# Nanobody replacements against UPF0250 protein Bphy_0213

The target is UPF0250 protein Bphy_0213 from *Paraburkholderia phymatum*.

Target sequence: MSPVNESLIDFPCDFPIKVMGKSHPDFQTTIVEVIRQFDGGFDAERVEVRPSSGGNYTGLTVTVRALNREHLDDIYRALTGHPMVKVVL

Starting nanobody, numbered sequentially along the chain: EVQVVESGGGLVQPGGSLRLSCAASGFTSDYIVDIIGWYRQAPGNQHERVAIIILTGSTSYPDSVKGRFTISRDNAKNTGYLQMNSLKSEDTAVYYCATELRSSDYRSAVYWGQGTQVTVSS

A model of the two together, with the target as the first chain:
């Protein structure tokens, strides 16, 4: 078996990212603003919101237009580094 | 040394079903299995993607298998599955699992299995 240094994703594509953080009234708006720094055409109406069963956390599914592997990785790094974000999938 | 191992291939009649499994191992805890894909190759042809599933569970299929094949994953076991129903002779191929592993600092690499033969014959 030999590793292949390329992605299984066919770029450009619409890519769903799950973002989890502590419930906060500004959580969704803040995450959308981060996304728009990388995807200027981001459609905020494509955000799916799912509170946790206990209500302490909010999950967002944000579908971004990913141009290439580096672009998608930059989005993940920005989300992972944000203080309101606990998990990015 | 990362290993990707397929299982579940075999001989089946047209209209039959098979379930393929793909297990990834041999990587450190700072890596996750991000993307799992199934590909097939018949003699003389290029690889054709037949299913892909990302970490969040979203899937994609080409029209040739849509409605007949279902990819799924068990993230706790680093294992992917391909349920193949309503098999046709044109599905005969070597099926390969590919996994894209991703580190915590967002370095990624793709690893391929050695393949498992699926033969659909009347």
């Amino acid at each position: 078996m030999s590793p292949v240094n390329e992605s299984l994703i066919d770029f450009p594509c619409d890519f769903p990212i799950k973002v989890m953080g502590k419930s906060h009234p500004d959580f969704q708006t803040t995450i959308v603003e981060v996304i728009r720094q990388f995807d200027g055409g981001f459609d905020a109406e494509r955000v799916e919101v799912r509170p946790s069963s206990g209500g302490n956390y909010t999950g967002l599914t944000v579908t971004v237009r990913a141009l290439n592997r580096e672009h998608l990785d930059d989005i993940y790094r920005a989300l992972t580094g944000h203080p309101m974000v606990k998990v990015v999938l | 040394e990362v290993q990707v191992v397929e299982s579940g291939g075999g001989l089946v009649q047209p209209g039959g079903s098979l379930r393929l499994s793909c297990a990834a191992s041999g990587f450190t805890s700072d890596y996750i299995v991000d993307i799992i894909g199934w590909y097939r190759q018949a003699p003389g042809n290029q690889h054709e993607r037949v299913a892909i599933i990302i970490l969040t569970g979203s899937t994609s299929y080409p029209d040739s298998v849509k409605g007949r094949f279902t990819i799924s994953r068990d993230n706790a076991k680093n294992t992917g599955y391909l349920q193949m129903n309503s098999l046709k002779s044109e599905d005969t191929a070597v099926y390969y699992c590919a996994t894209e592993l991703r580190s915590s600092d967002y370095r990624s690499a793709v690893y391929w299995g050695q393949g498992t033969q699926v033969t659909v014959s009347s």

Every structure and binding outcome described here is computed rather than measured.

## Y106G

Where Y106G is made in CDR3, the binder's predicted affinity is preserved. Tyr106 lies against target helix residues Asp73, Tyr76 and Arg77 and hydrogen-bonds to Thr80. Glycine offers only a backbone hydrogen bond to Arg77, but new contacts, including binder Arg102 against target Tyr76, may compensate. The starting sequence remains the working design.

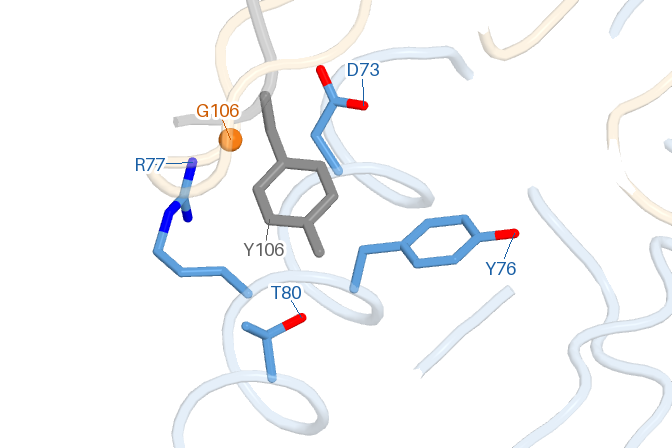
Y106G beside target Asp73, Tyr76, Arg77 and Thr80, with the old side chain gray, the new residue orange and the target blue. Dashes in these pictures mark polar contacts in a single prediction; the description keeps to bonds found in a majority of the models.

## E100V

Introduced into CDR3, E100V is a major setback for predicted binding. Glu100 hydrogen-bonds to target Ser7 and the Leu8 backbone and forms a salt bridge with target Arg69. A valine side chain can do none of this, which may be why the variant cannot be placed reliably on the target. Glutamate stays.

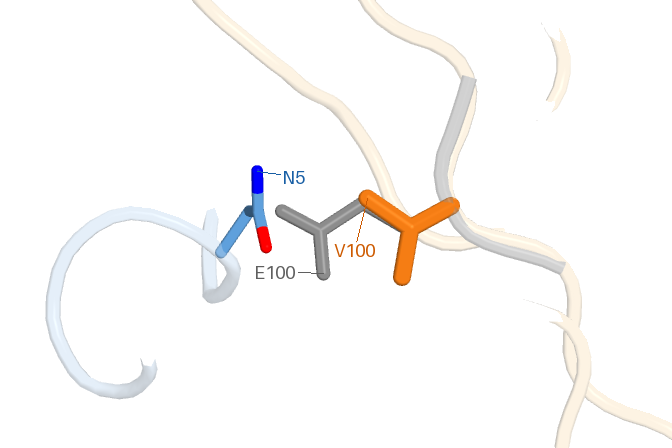
E100V near target Asn5, with the old binder laid onto the new pose.

## V110F

With V110F, the binder likely ranks far below the working design. Val110 in CDR3 rests against target Ser7 and Leu8, whereas the phenylalanine variant yields no trustworthy binding arrangement. The ring may be too bulky to sit beside this loop, and valine is retained.

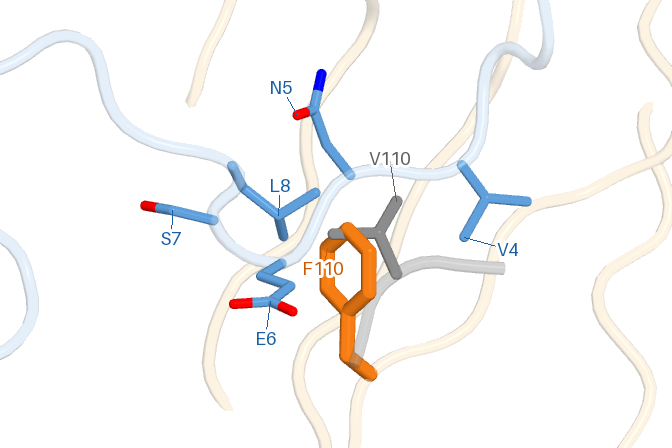
V110F beside target residues Val4 through Leu8.

## S108W

Under S108W, the binder's computed affinity moves slightly downward. Ser108 in CDR3 only grazes target Arg69, while tryptophan presses against both Arg69 and Glu6. Losses elsewhere may outweigh this gain, among them the hydrogen bond from binder Tyr106 to target Thr80. The replacement is dropped.

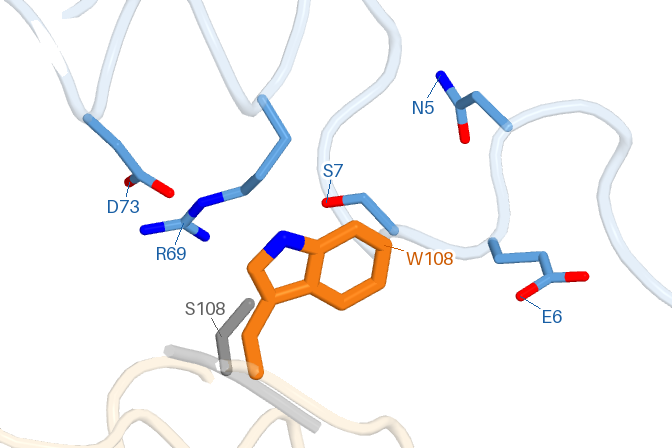
S108W with target Glu6, Arg69 and their neighbors.

## D34E, S60K and Y106G

With D34E, S60K and Y106G together, the binder is expected to bind more tightly. In CDR1, Asp34 scarcely reaches target Arg69, but the longer glutamate forms a salt bridge with it and meets target Phe15. Position 60 in CDR2 has no consistent contact before or after. Gly106 gives up the tyrosine's helix contacts, while binder Arg102 and Ser108 settle against target Tyr76 and Arg69, respectively.

Y106G alone is neutral and the others are not tested singly, so no one replacement can take the credit. All three enter the working design.

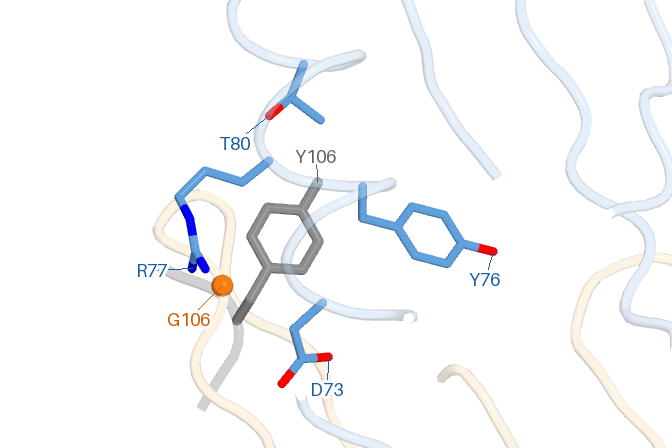
Y106G in the combined variant, with target Asp73, Tyr76, Arg77 and Thr80.

## T99D

Where T99D is made, modelled affinity holds steady. Either residue at this CDR3 position only brushes target Leu8. Binder Lys60 gains a salt bridge to target Asp10 as binder Glu34 loses its bridge to Arg69, shifts that may offset each other. Threonine is kept.

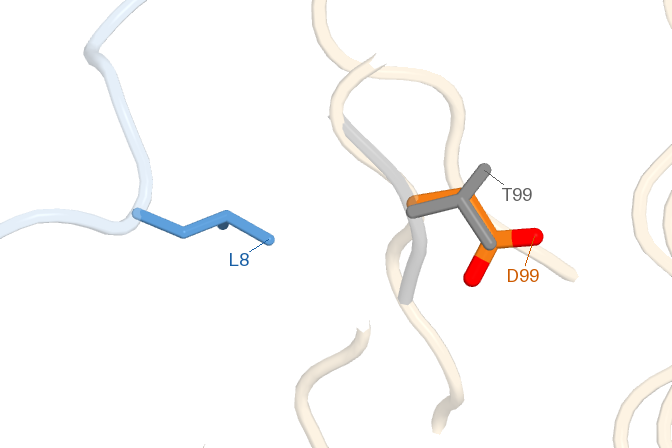
T99D next to target Leu8.

## I35V

Introduced into CDR1, I35V is an improvement for predicted binding. Valine, shorter by one carbon, keeps isoleucine's hydrophobic contacts with target Leu8 and Ile9, and the backbone of binder Gly106 gains a hydrogen bond to target Arg77. The smaller side chain may let the partners seat better, though the local contacts do not explain the gain. Val35 is carried forward.

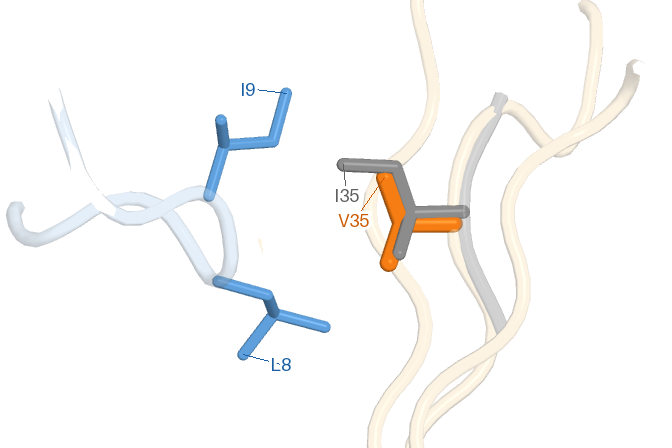
I35V with target Leu8 and Ile9.

## R107K

With R107K, the binder likely ranks alongside the working design. Both side chains are positive, and both make only glancing contact with target Asp73 and Arg77, which suggests that this CDR3 site hardly distinguishes them. Arginine remains.

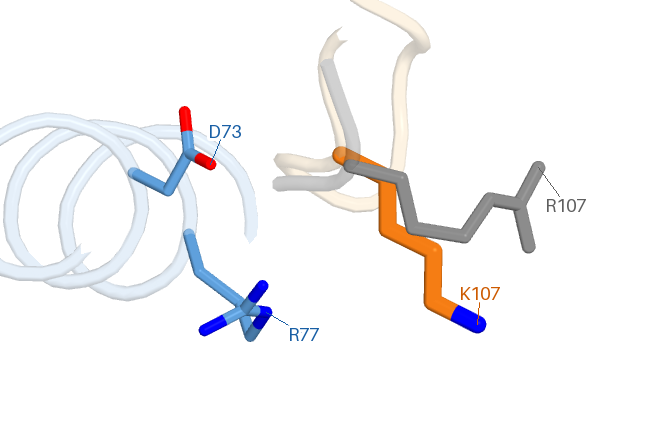
R107K near target Asp73 and Arg77.

## E34G

Under E34G, predicted affinity moves slightly upward. Glycine surrenders the glutamate's contact with target Phe15 and its salt bridge to Arg69. Elsewhere, binder Ile32 reaches target Leu89, binder Thr56 meets target Pro16, and binder Arg102 trades an unfavorable approach to target Arg69 for a salt bridge with Asp73. These adjustments may more than repay the loss. Gly34 joins the working design.

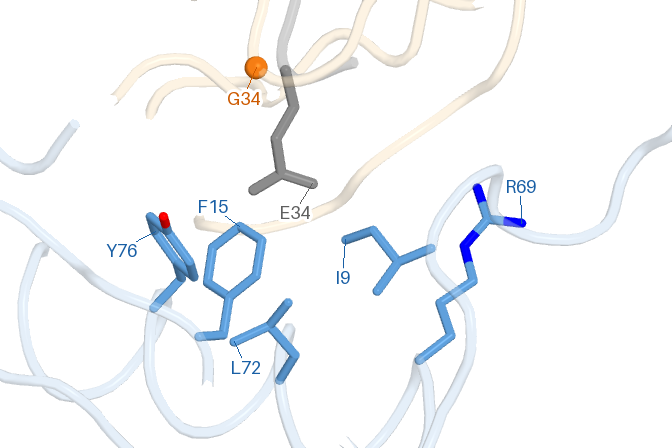
E34G with target Ile9, Phe15, Arg69, Leu72 and Tyr76.

## T56M, E100H and S104F

With T56M, E100H and S104F, the binder is expected to bind far less tightly. In CDR2, Met56 touches target Lys18 instead of Pro16. In CDR3, Phe104 keeps serine's backbone hydrogen bond to target Thr80. His100 lies against target Leu8 and Arg69 but lacks glutamate's hydrogen bonds to Ser7 and the Leu8 backbone. Given E100V, position 100 is the natural suspect, although this variant cannot isolate it. None of the three is kept.

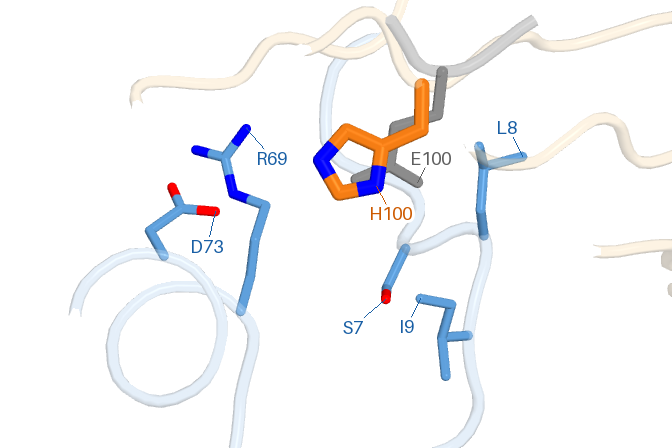
E100H with target Ser7, Leu8, Ile9, Arg69 and Asp73.

## G106Y

Where G106Y is made, computed affinity falls steeply. Glycine only skims the target helix, while the restored tyrosine again contacts Asp73, Tyr76 and Arg77 and hydrogen-bonds to Thr80. However, the binder shifts, separating its Ile32 from target Leu89 and breaking its Arg102 salt bridge to target Asp73.

Since tyrosine and glycine perform alike in the starting sequence, the intervening replacements seem to favor a pose that no longer accommodates the ring. Glycine stays.

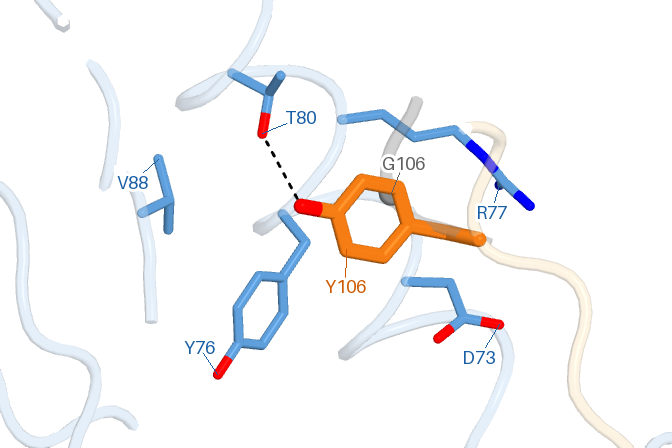
G106Y with target Asp73, Tyr76, Arg77, Thr80 and Val88.

## V110M

Introduced into the working design, V110M is a setback for modelled binding. Valine contacts target Ser7 and Leu8, but methionine lies against Glu6 and Ser7, and binder Glu100 loses its packing against Ser7. As with phenylalanine, extra size may disturb the fit of the target loop. The variant is set aside.

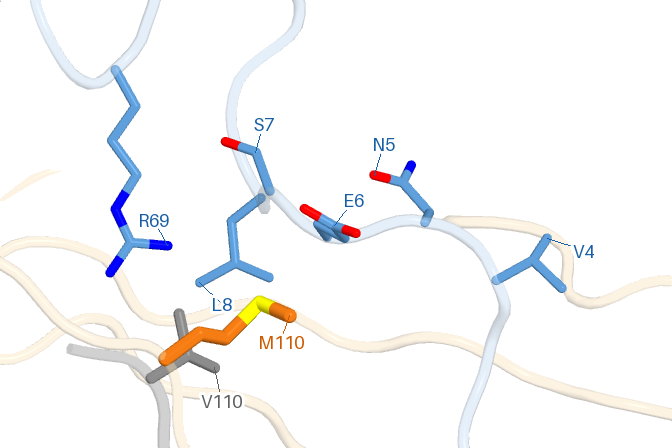
V110M beside target Val4 through Leu8 and Arg69.

## D105T

With D105T, the binder likely ranks level with the working design. Asp105 in CDR3 hydrogen-bonds through its backbone to target Arg77, whereas threonine makes only marginal contact with Arg77 and Thr80. That bond appears dispensable or offset by other contacts. Aspartate is retained.

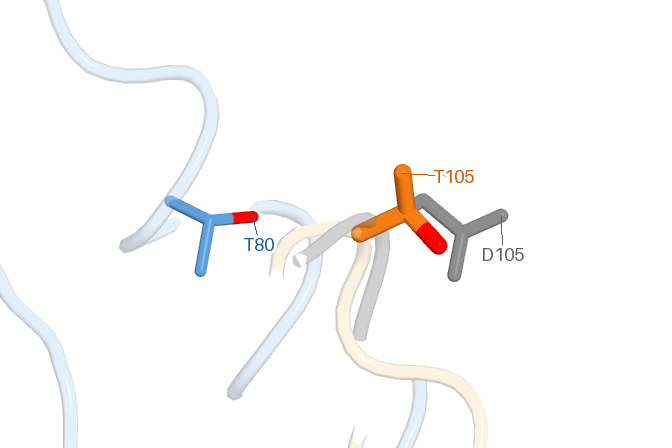
D105T near target Thr80.

## T56R

Under T56R, predicted affinity does not move appreciably. Arginine preserves threonine's contact with target Pro16 but brings a positive charge near target Lys18. New contacts between the binder framework and target Met1 may balance this repulsion and the hydrogen bonds lost elsewhere. The working design is unchanged.

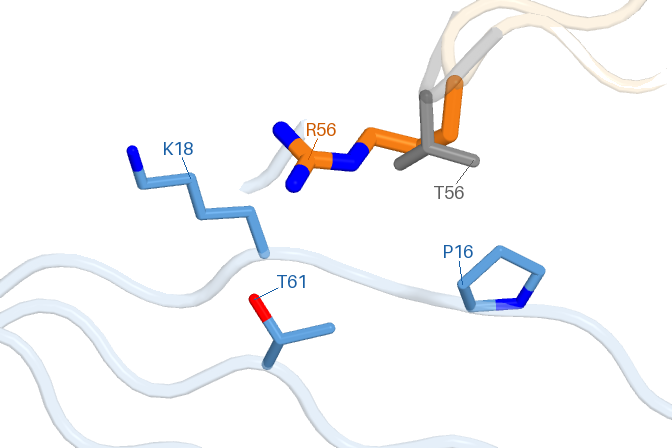
T56R with target Pro16, Lys18 and Thr61.

## I52W

With I52W, the binder is expected to bind slightly more tightly. Ile52 in CDR2 rests on target Leu8. Tryptophan instead lies against Ile9 and hydrogen-bonds to the Leu8 backbone, while binder Arg49 loses its own bond to that backbone. The indole combines a hydrophobic face with a hydrogen-bond donor, which plausibly suits this loop. Trp52 is adopted.

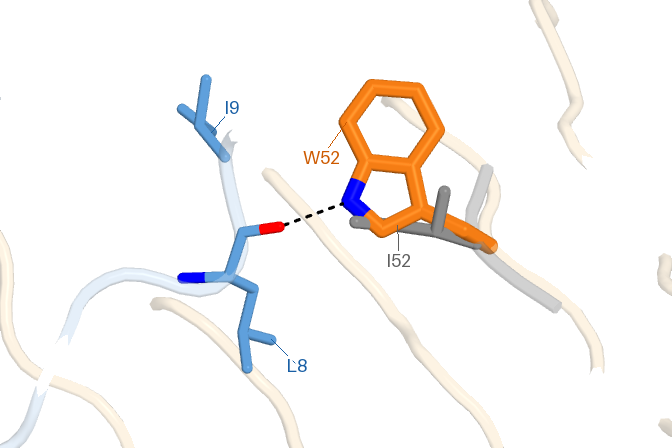
I52W with target Leu8 and Ile9.

## V110E

Where V110E is made, modelled affinity drops sharply. Glutamate keeps valine's contacts with target Ser7 and Leu8, adds hydrogen bonds to both and forms a salt bridge with target Arg69. Meanwhile, binder Trp52 loses its hold on Leu8 and Ile9. The new carboxylate shares its partners with binder Glu100, so crowding and charge repulsion may outweigh the added bonds. Valine stays.

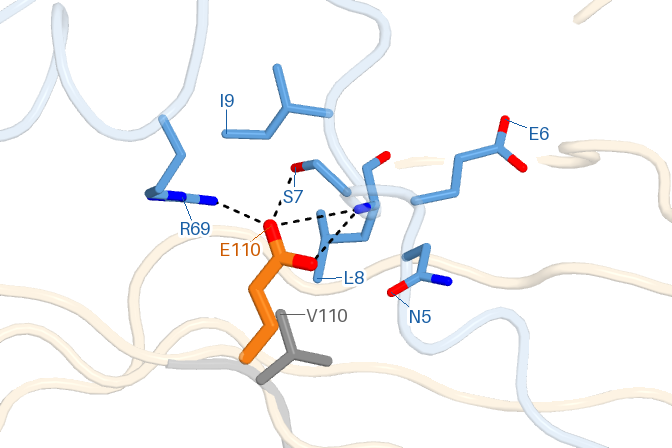
V110E beside target Asn5 through Ile9 and Arg69.

## What the predictions favor

The best design carries D34G, I35V, I52W, S60K and Y106G. It is predicted to bind far better than the starting nanobody, with moderate confidence in the modelled interface.

Final sequence: EVQVVESGGGLVQPGGSLRLSCAASGFTSDYIVGVIGWYRQAPGNQHERVAWIILTGSTKYPDSVKGRFTISRDNAKNTGYLQMNSLKSEDTAVYYCATELRSSDGRSAVYWGQGTQVTVSS

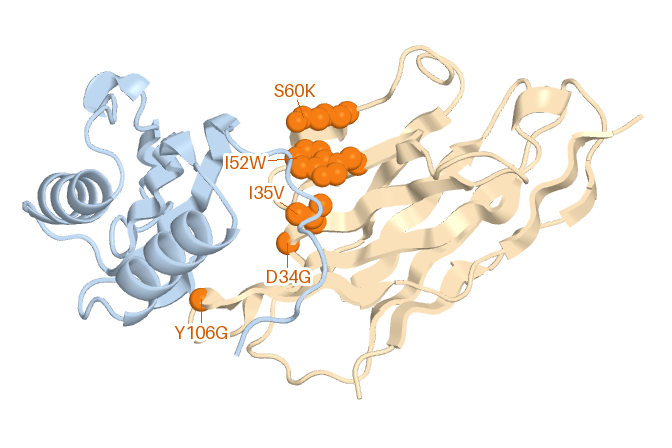
The final complex, with the target pale blue, the binder pale orange and side chains that differ from the start as orange spheres.

The predictions favor a binder that grips the target loop from Ser7 to Asp10. Binder Val35, Tyr39, Ala98 and Val110 surround target Leu8, with compact hydrophobic side chains preferred at 35 and 110. Glutamate at 100 and tryptophan at 52 hydrogen-bond to the loop, and Glu100 also pairs with target Arg69. Positive binder residues Arg49 and Lys60 pair with target Asp10.

Around this core, binder Ile54 covers target Phe15 and Pro16, binder Ile32 and Leu55 meet target Leu89, and binder Arg102 engages target Asp73 and Tyr76, although none of these positions is varied. Glycine is slightly favored at binder position 34 and, in the later background, strongly favored over tyrosine at 106. The single replacements tried at 56, 99, 105 and 107 make little difference.

The predictions argue against removing the carboxylate at 100, enlarging or charging 110, restoring tyrosine at 106 and, more mildly, placing tryptophan at 108. Added local contacts do not seem to pay when they unsettle the rest of the interface.